# Reading a nanobody interface with ribosomal protein uL29, swap by swap

The starting design was a 120-residue nanobody modelled against a helical surface of bacterial uL29, a protein of the large ribosomal subunit.

Target: MKAKELREKSIEELRNSQTELKEQLFKLRFQKATGQIQNPAKIRMVRRDIARLETILAERLKEAE

Starting design: QVQLVESGGGLVQAGGSLRLSCAASGSTSNIHSMGWYRQAPGKQRELVAAIADPGLPMYGDFVKGRFTISRGNAKNTVYLQMNSLSVEDTAVYYCAADKFILGGLLRQYWGQGTQVTVSS

Structures and outcomes here were all computed, so each verdict came from a prediction rather than an assay. Numbering runs sequentially along each chain, not by an antibody scheme.

The binder gathered around the target's Phe26 and Phe30, using His32 and Ser33 from CDR1, framework Leu47, and Ala50, Ala52 and Met58 from CDR2. In CDR3, Phe100 and Leu106 lay against target Leu25 and its neighbours, while Asp98 formed a salt bridge with target Arg29.

Each design was compared with its parent, meaning the best design up to that point.

## Q108W

The Q108W variant was predicted to bind less tightly than the parent. Gln108 in CDR3 had only grazed target Arg29, and with tryptophan there the complex could not be modelled confidently. The large ring may have been hard to accommodate, but the contacts did not establish a cause.

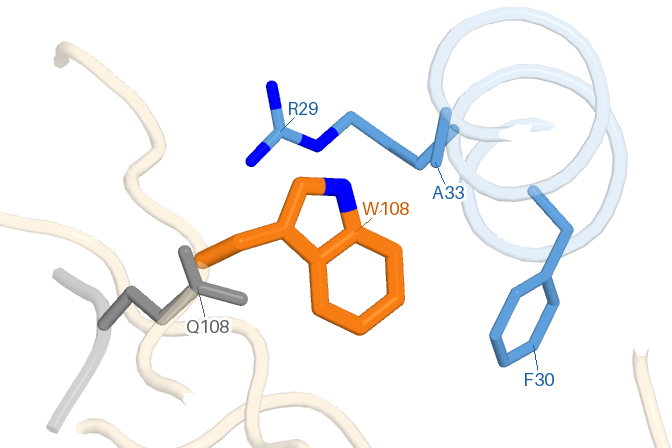
Q108W beside target Arg29, Phe30 and Ala33, with the old side chain gray, the new one orange and target residues blue. Each close-up shows one of several predicted models, with close polar atoms joined by dashes; the text goes by what most predictions agree on, which may be fewer bonds.

## H32Y and A50I

Together, H32Y and A50I destabilized the modelled complex. The binder's His32 had hydrogen-bonded to the backbone of target Lys22 and touched Phe26, while its Ala50 sat against target Phe26 and Phe30. Both swaps added bulk near the same ring, and no reliable pose emerged. Crowding was plausible, though neither swap could be blamed individually.

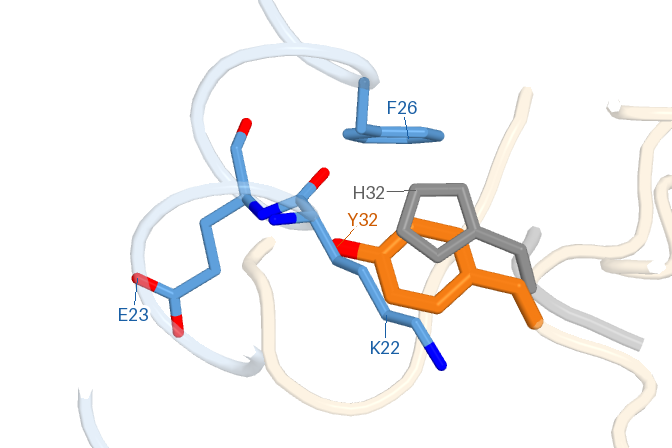
H32Y with target Lys22, Glu23 and Phe26.

## L106E

Against the parent, L106E was predicted to make a poorer binder. Leu106 in CDR3 had rested on target Leu25 and Arg29. Glutamate might seem a natural partner for arginine, but the binder's placement became uncertain. Losing nonpolar contact and putting a charge beside a leucine probably outweighed any attraction.

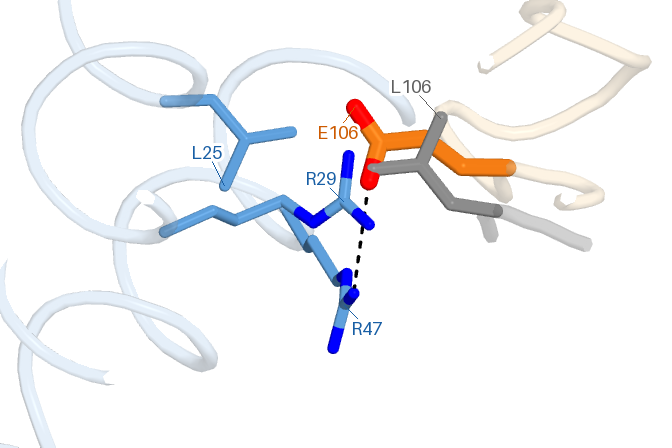
L106E with target Leu25, Arg29 and Arg47.

## G104W

The next swap was G104W, and predicted binding suffered. Gly104 in CDR3 had skimmed target Arg47, Ile50, Ala51 and Glu54, whereas the variant had no dependable pose. Glycine lets a loop approach a helix closely, and tryptophan likely prevented that.

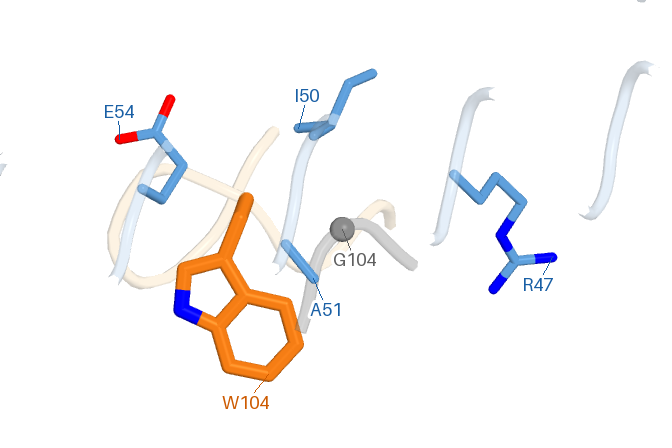
G104W with target Arg47, Ile50, Ala51 and Glu54.

## Y59L and F100Y

In a word, the prediction for Y59L with F100Y was worse. Tyr59 in CDR2 had only brushed target Phe30, while Phe100 in CDR3 had nestled against target Lys22, Leu25 and Ile50. The new contacts could not be trusted. Its larger role made position 100 the likelier culprit, but this design could not separate the two.

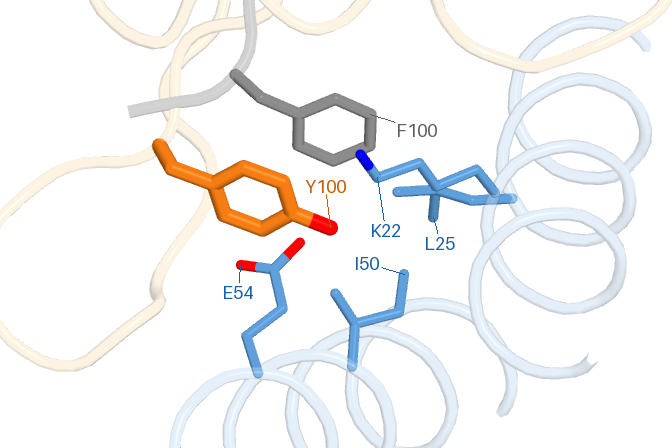
F100Y with target Lys22, Leu25, Ile50 and Glu54.

## F100Y

Computed on its own, F100Y was negative for binding. A single added hydroxyl was enough to leave the pose in doubt. The patch formed by target Leu25, Ile50 and the aliphatic stem of Lys22 presumably offered it too little room or no hydrogen-bond partner.

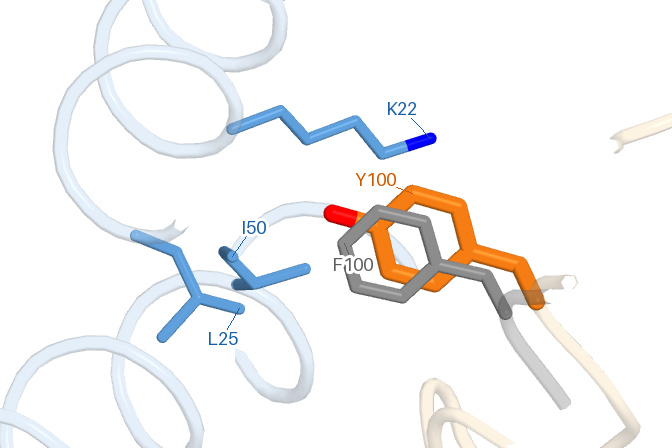
F100Y laid onto the parent's pose, with target Lys22, Leu25 and Ile50.

## A50T

The A50T variant was expected to hold the target less tightly than the parent. The binder's Ala50 had tucked its methyl against target Phe26 and Phe30, and threonine gave no convincing arrangement. A branched, partly polar side chain probably fitted poorly against those rings.

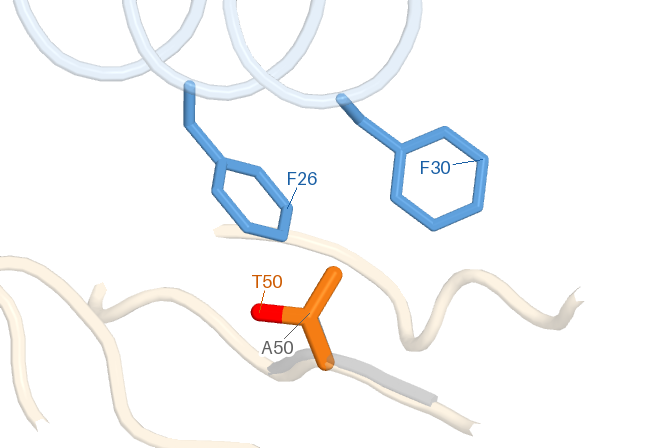
A50T laid onto the parent's pose, with target Phe26 and Phe30.

## M58G

M58G destabilized the predicted complex. Met58 in CDR2 had stretched across target Phe26, Lys27 and Phe30, a good use of a flexible, nonpolar side chain. Glycine had nothing to cover that surface with, which may explain why the pose became unreliable. The starting design remained the parent.

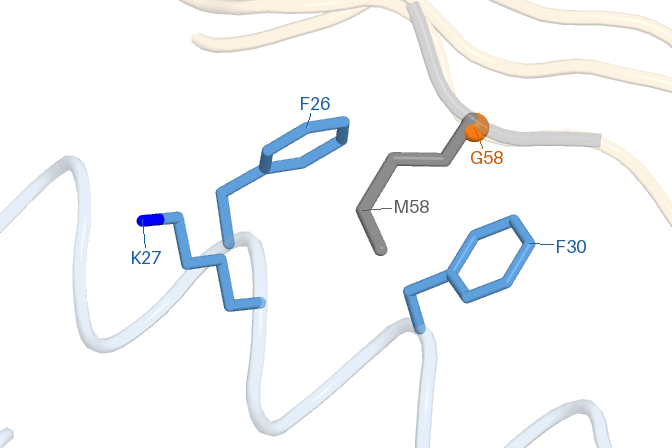
M58G laid onto the parent's pose, with target Phe26, Lys27 and Phe30.

## H32L

Against the parent, H32L was predicted to make a better binder. Leucine gave up histidine's hydrogen bond to the backbone of target Lys22, but kept the packing against Lys22 and Phe26 and also reached Leu25. Nonpolar fit apparently mattered more here than that bond. H32L was carried forward.

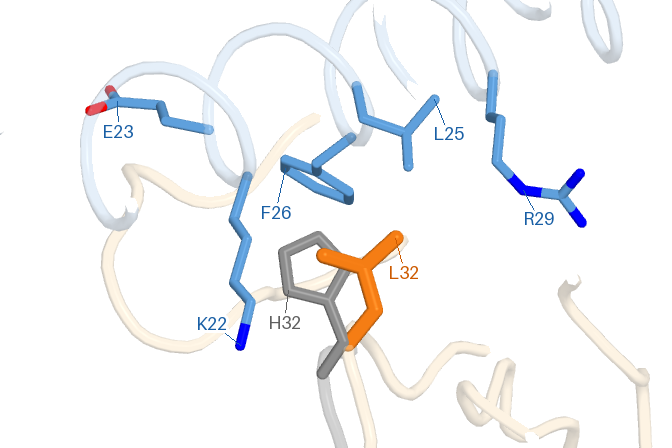
H32L with target Lys22, Glu23, Leu25, Phe26 and Arg29.

## M58V and G103V

The binder then took M58V and G103V, and predicted binding was severely impaired. Its Met58 had spanned target Phe26, Lys27 and Phe30, and Gly103 in CDR3 had lightly touched target Ala51. No trustworthy pose remained. Valine could have been too short at one site or too bulky at the other.

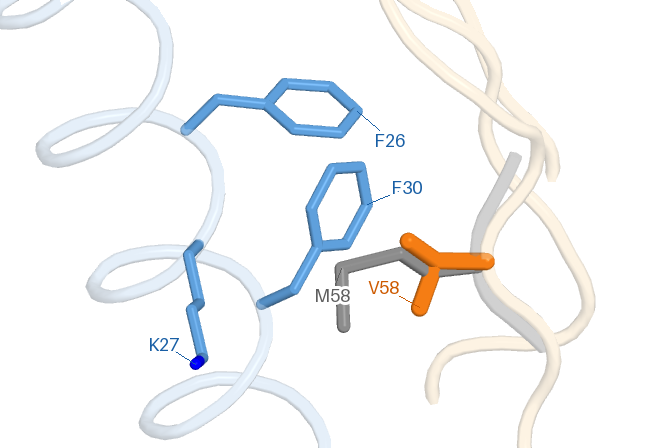
M58V with target Phe26, Lys27 and Phe30.

## I51L

My one-word summary of the I51L prediction would be worse. Either side chain at this CDR2 position made only glancing contact with target Phe26, but the binder's neighbouring Ala50 lost its packing against target Phe30. The altered branching may have shifted the strand carrying it.

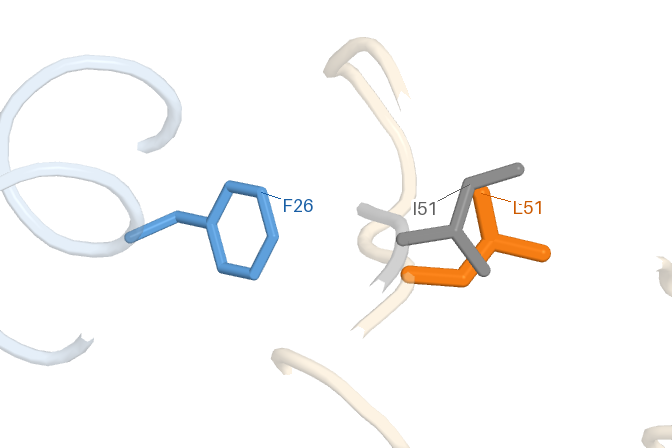
I51L with target Phe26.

## L56V

Computed against the parent, L56V was essentially flat for binding. Leucine and valine at this CDR2 position both just grazed target Phe26, so shortening the side chain seemingly cost little at this stage. The parent kept Leu56.

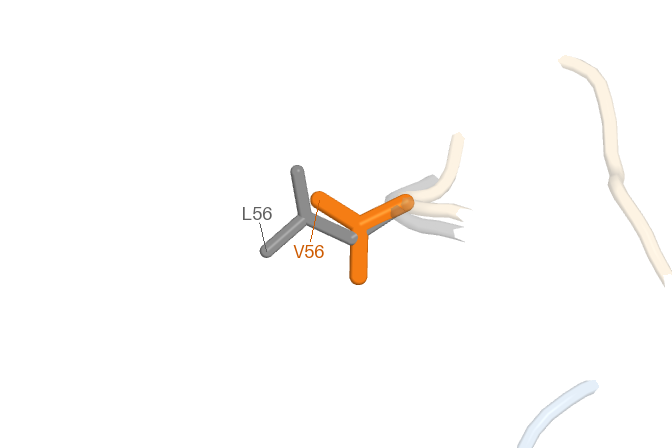
L56V, with no target residue close enough to be drawn.

## A50Y and M58F

The variant with A50Y and M58F was predicted to bind far less tightly than the parent. Both original residues had contacted target Phe26 and Phe30, and their replacements could not be placed with confidence. Aromatic rings often pair well, but these probably lacked the room. Their separate effects were unresolved.

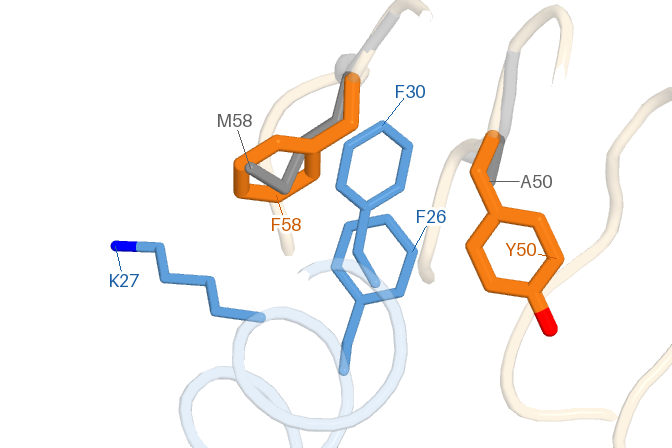
A50Y and M58F laid onto the parent's pose, with target Phe26, Lys27 and Phe30.

## D98Y

D98Y strongly destabilized the modelled complex. It removed the CDR3 carboxylate that had paired with target Arg29, and no credible pose was found. That suggested an important salt bridge, although tyrosine's bulk could also have contributed.

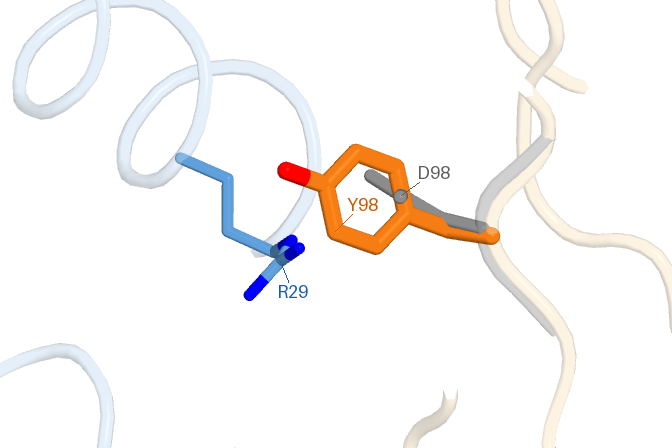
D98Y laid onto the parent's pose, with target Arg29.

## L102G

Relative to the parent, L102G gave a better predicted binder. Neither leucine nor glycine at this CDR3 position touched the target consistently, so direct contacts did not explain the gain. Extra backbone freedom may have helped the loop settle. L102G joined H32L in the parent.

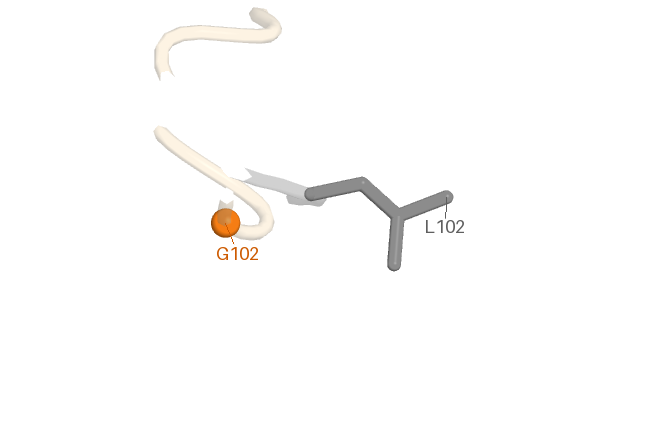
L102G, with no target residue close enough to be drawn.

## F100V

With F100V, a large impairment of predicted binding followed. The binder's phenyl ring had bridged target Lys22, Leu25 and Ile50, and valine left the docking uncertain. Taken with the tyrosine result, this suggested that the site needed both reach and a nonpolar tip.

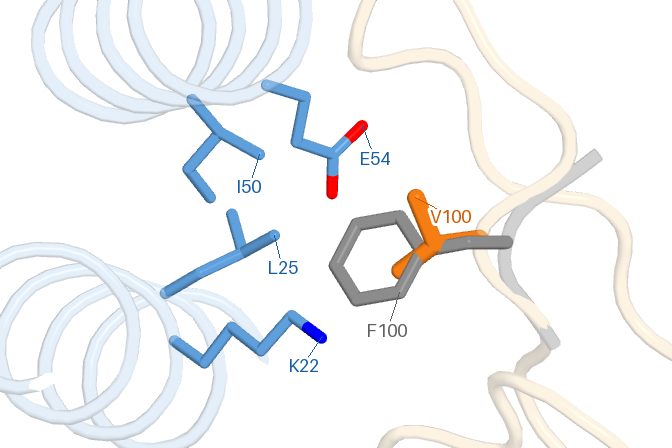
F100V with target Lys22, Leu25, Ile50 and Glu54.

## P54S and R107E

In a word, P54S with R107E was better in the prediction. In CDR2, Pro54 had leaned on target Thr19, whereas Ser54 hydrogen-bonded to target Glu23. CDR3 position 107 had no persistent target contact before or after, and the binder's Leu106 lost touch with target Leu25.

The new hydrogen bond was an appealing explanation, but the charge reversal might also have helped against this basic surface. Neither swap was tested alone, and both were carried forward.

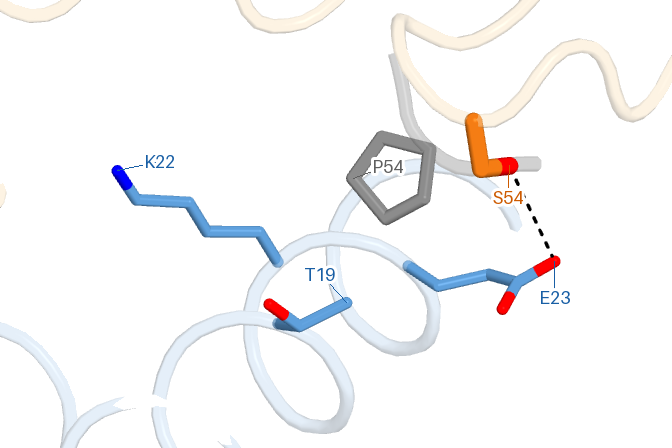
P54S with target Thr19, Lys22 and Glu23.

## L32W

The computed outcome of L32W was strongly negative for binding. Tryptophan kept leucine's contacts with target Lys22, Leu25 and Phe26 and even reached Arg29, yet the binder's Ser54 lost its hydrogen bond to target Glu23. The larger ring may have nudged the binder out of position, costing more than the extra contact returned.

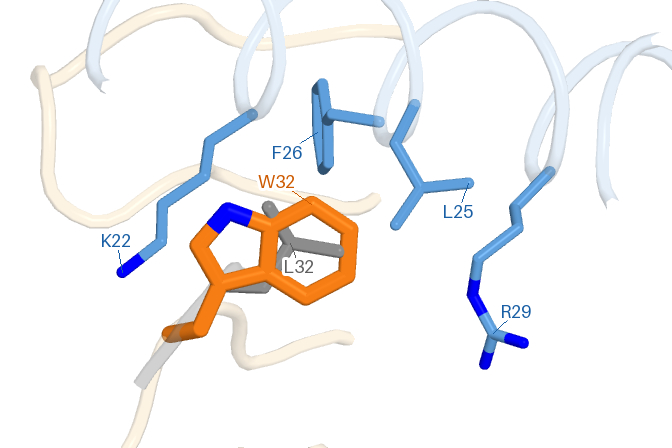
L32W with target Lys22, Leu25, Phe26 and Arg29.

## Q108K

The Q108K variant was predicted to bind about as tightly as the parent. By now the binder's Gln108 had no consistent target contact, and lysine put a positive charge near target Arg29. Unlike the earlier tryptophan, a flexible side chain could perhaps fit at this edge, with solvent softening the repulsion. The swap was not kept.

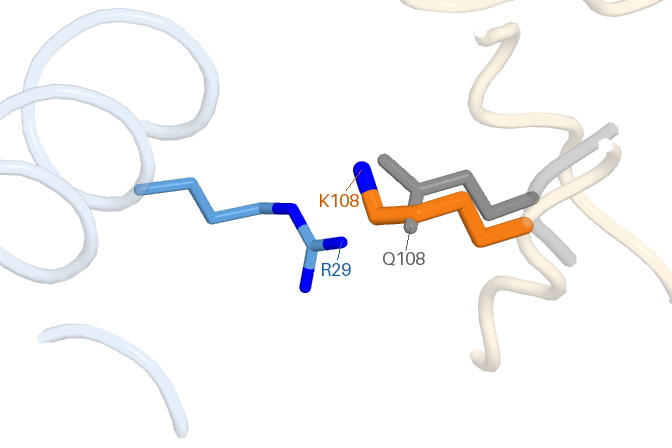
Q108K with target Arg29.

## The resulting design

The best design carried H32L, P54S, L102G and R107E, and its predicted binding was far better than the start's.

Final sequence: QVQLVESGGGLVQAGGSLRLSCAASGSTSNILSMGWYRQAPGKQRELVAAIADSGLPMYGDFVKGRFTISRGNAKNTVYLQMNSLSVEDTAVYYCAADKFIGGGLLEQYWGQGTQVTVSS

Its confidently modelled interface kept the original core. In addition, the binder's Leu56 lay against target Glu23, Phe26 and Lys27, framework Leu47 reached target Thr34, and framework Asp61 hydrogen-bonded to target Gln36. The backbones of binder Gly103 and Gly104 hydrogen-bonded to target Glu54 and Arg47, respectively.

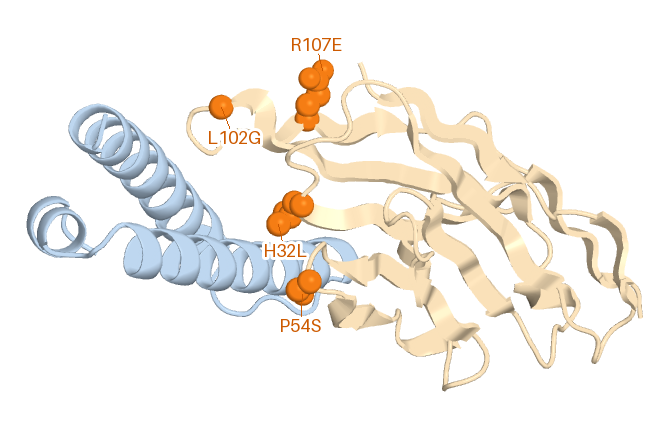
The whole final complex, with the target pale blue, the binder pale orange and side chains that differ from the start as orange spheres.

## What this target wanted from a binder

The predictions favored a close, mostly nonpolar fit around target Phe26 and Phe30, with a small alanine at binder position 50 and a long, flexible methionine at 58. At binder position 32, leucine was preferred to histidine or tryptophan. The target's Leu25 and Ile50 were best served by phenylalanine at binder position 100.

Around that core, the favored binder paired Asp98 with target Arg29, laid Leu106 against the same arginine, and kept glycine where CDR3 approached the target helix. Its Ser54 supplied a partner for target Glu23, though any credit was shared with binder Glu107.

The predictions argued against adding bulk at binder positions 50 and 104, stripping the side chain from 58, shrinking or hydroxylating 100, placing glutamate at 106, or putting tryptophan at 32 or 108. They also favored the binder's Ile51 and Gly102, which had little or no target contact but may have positioned the residues that did.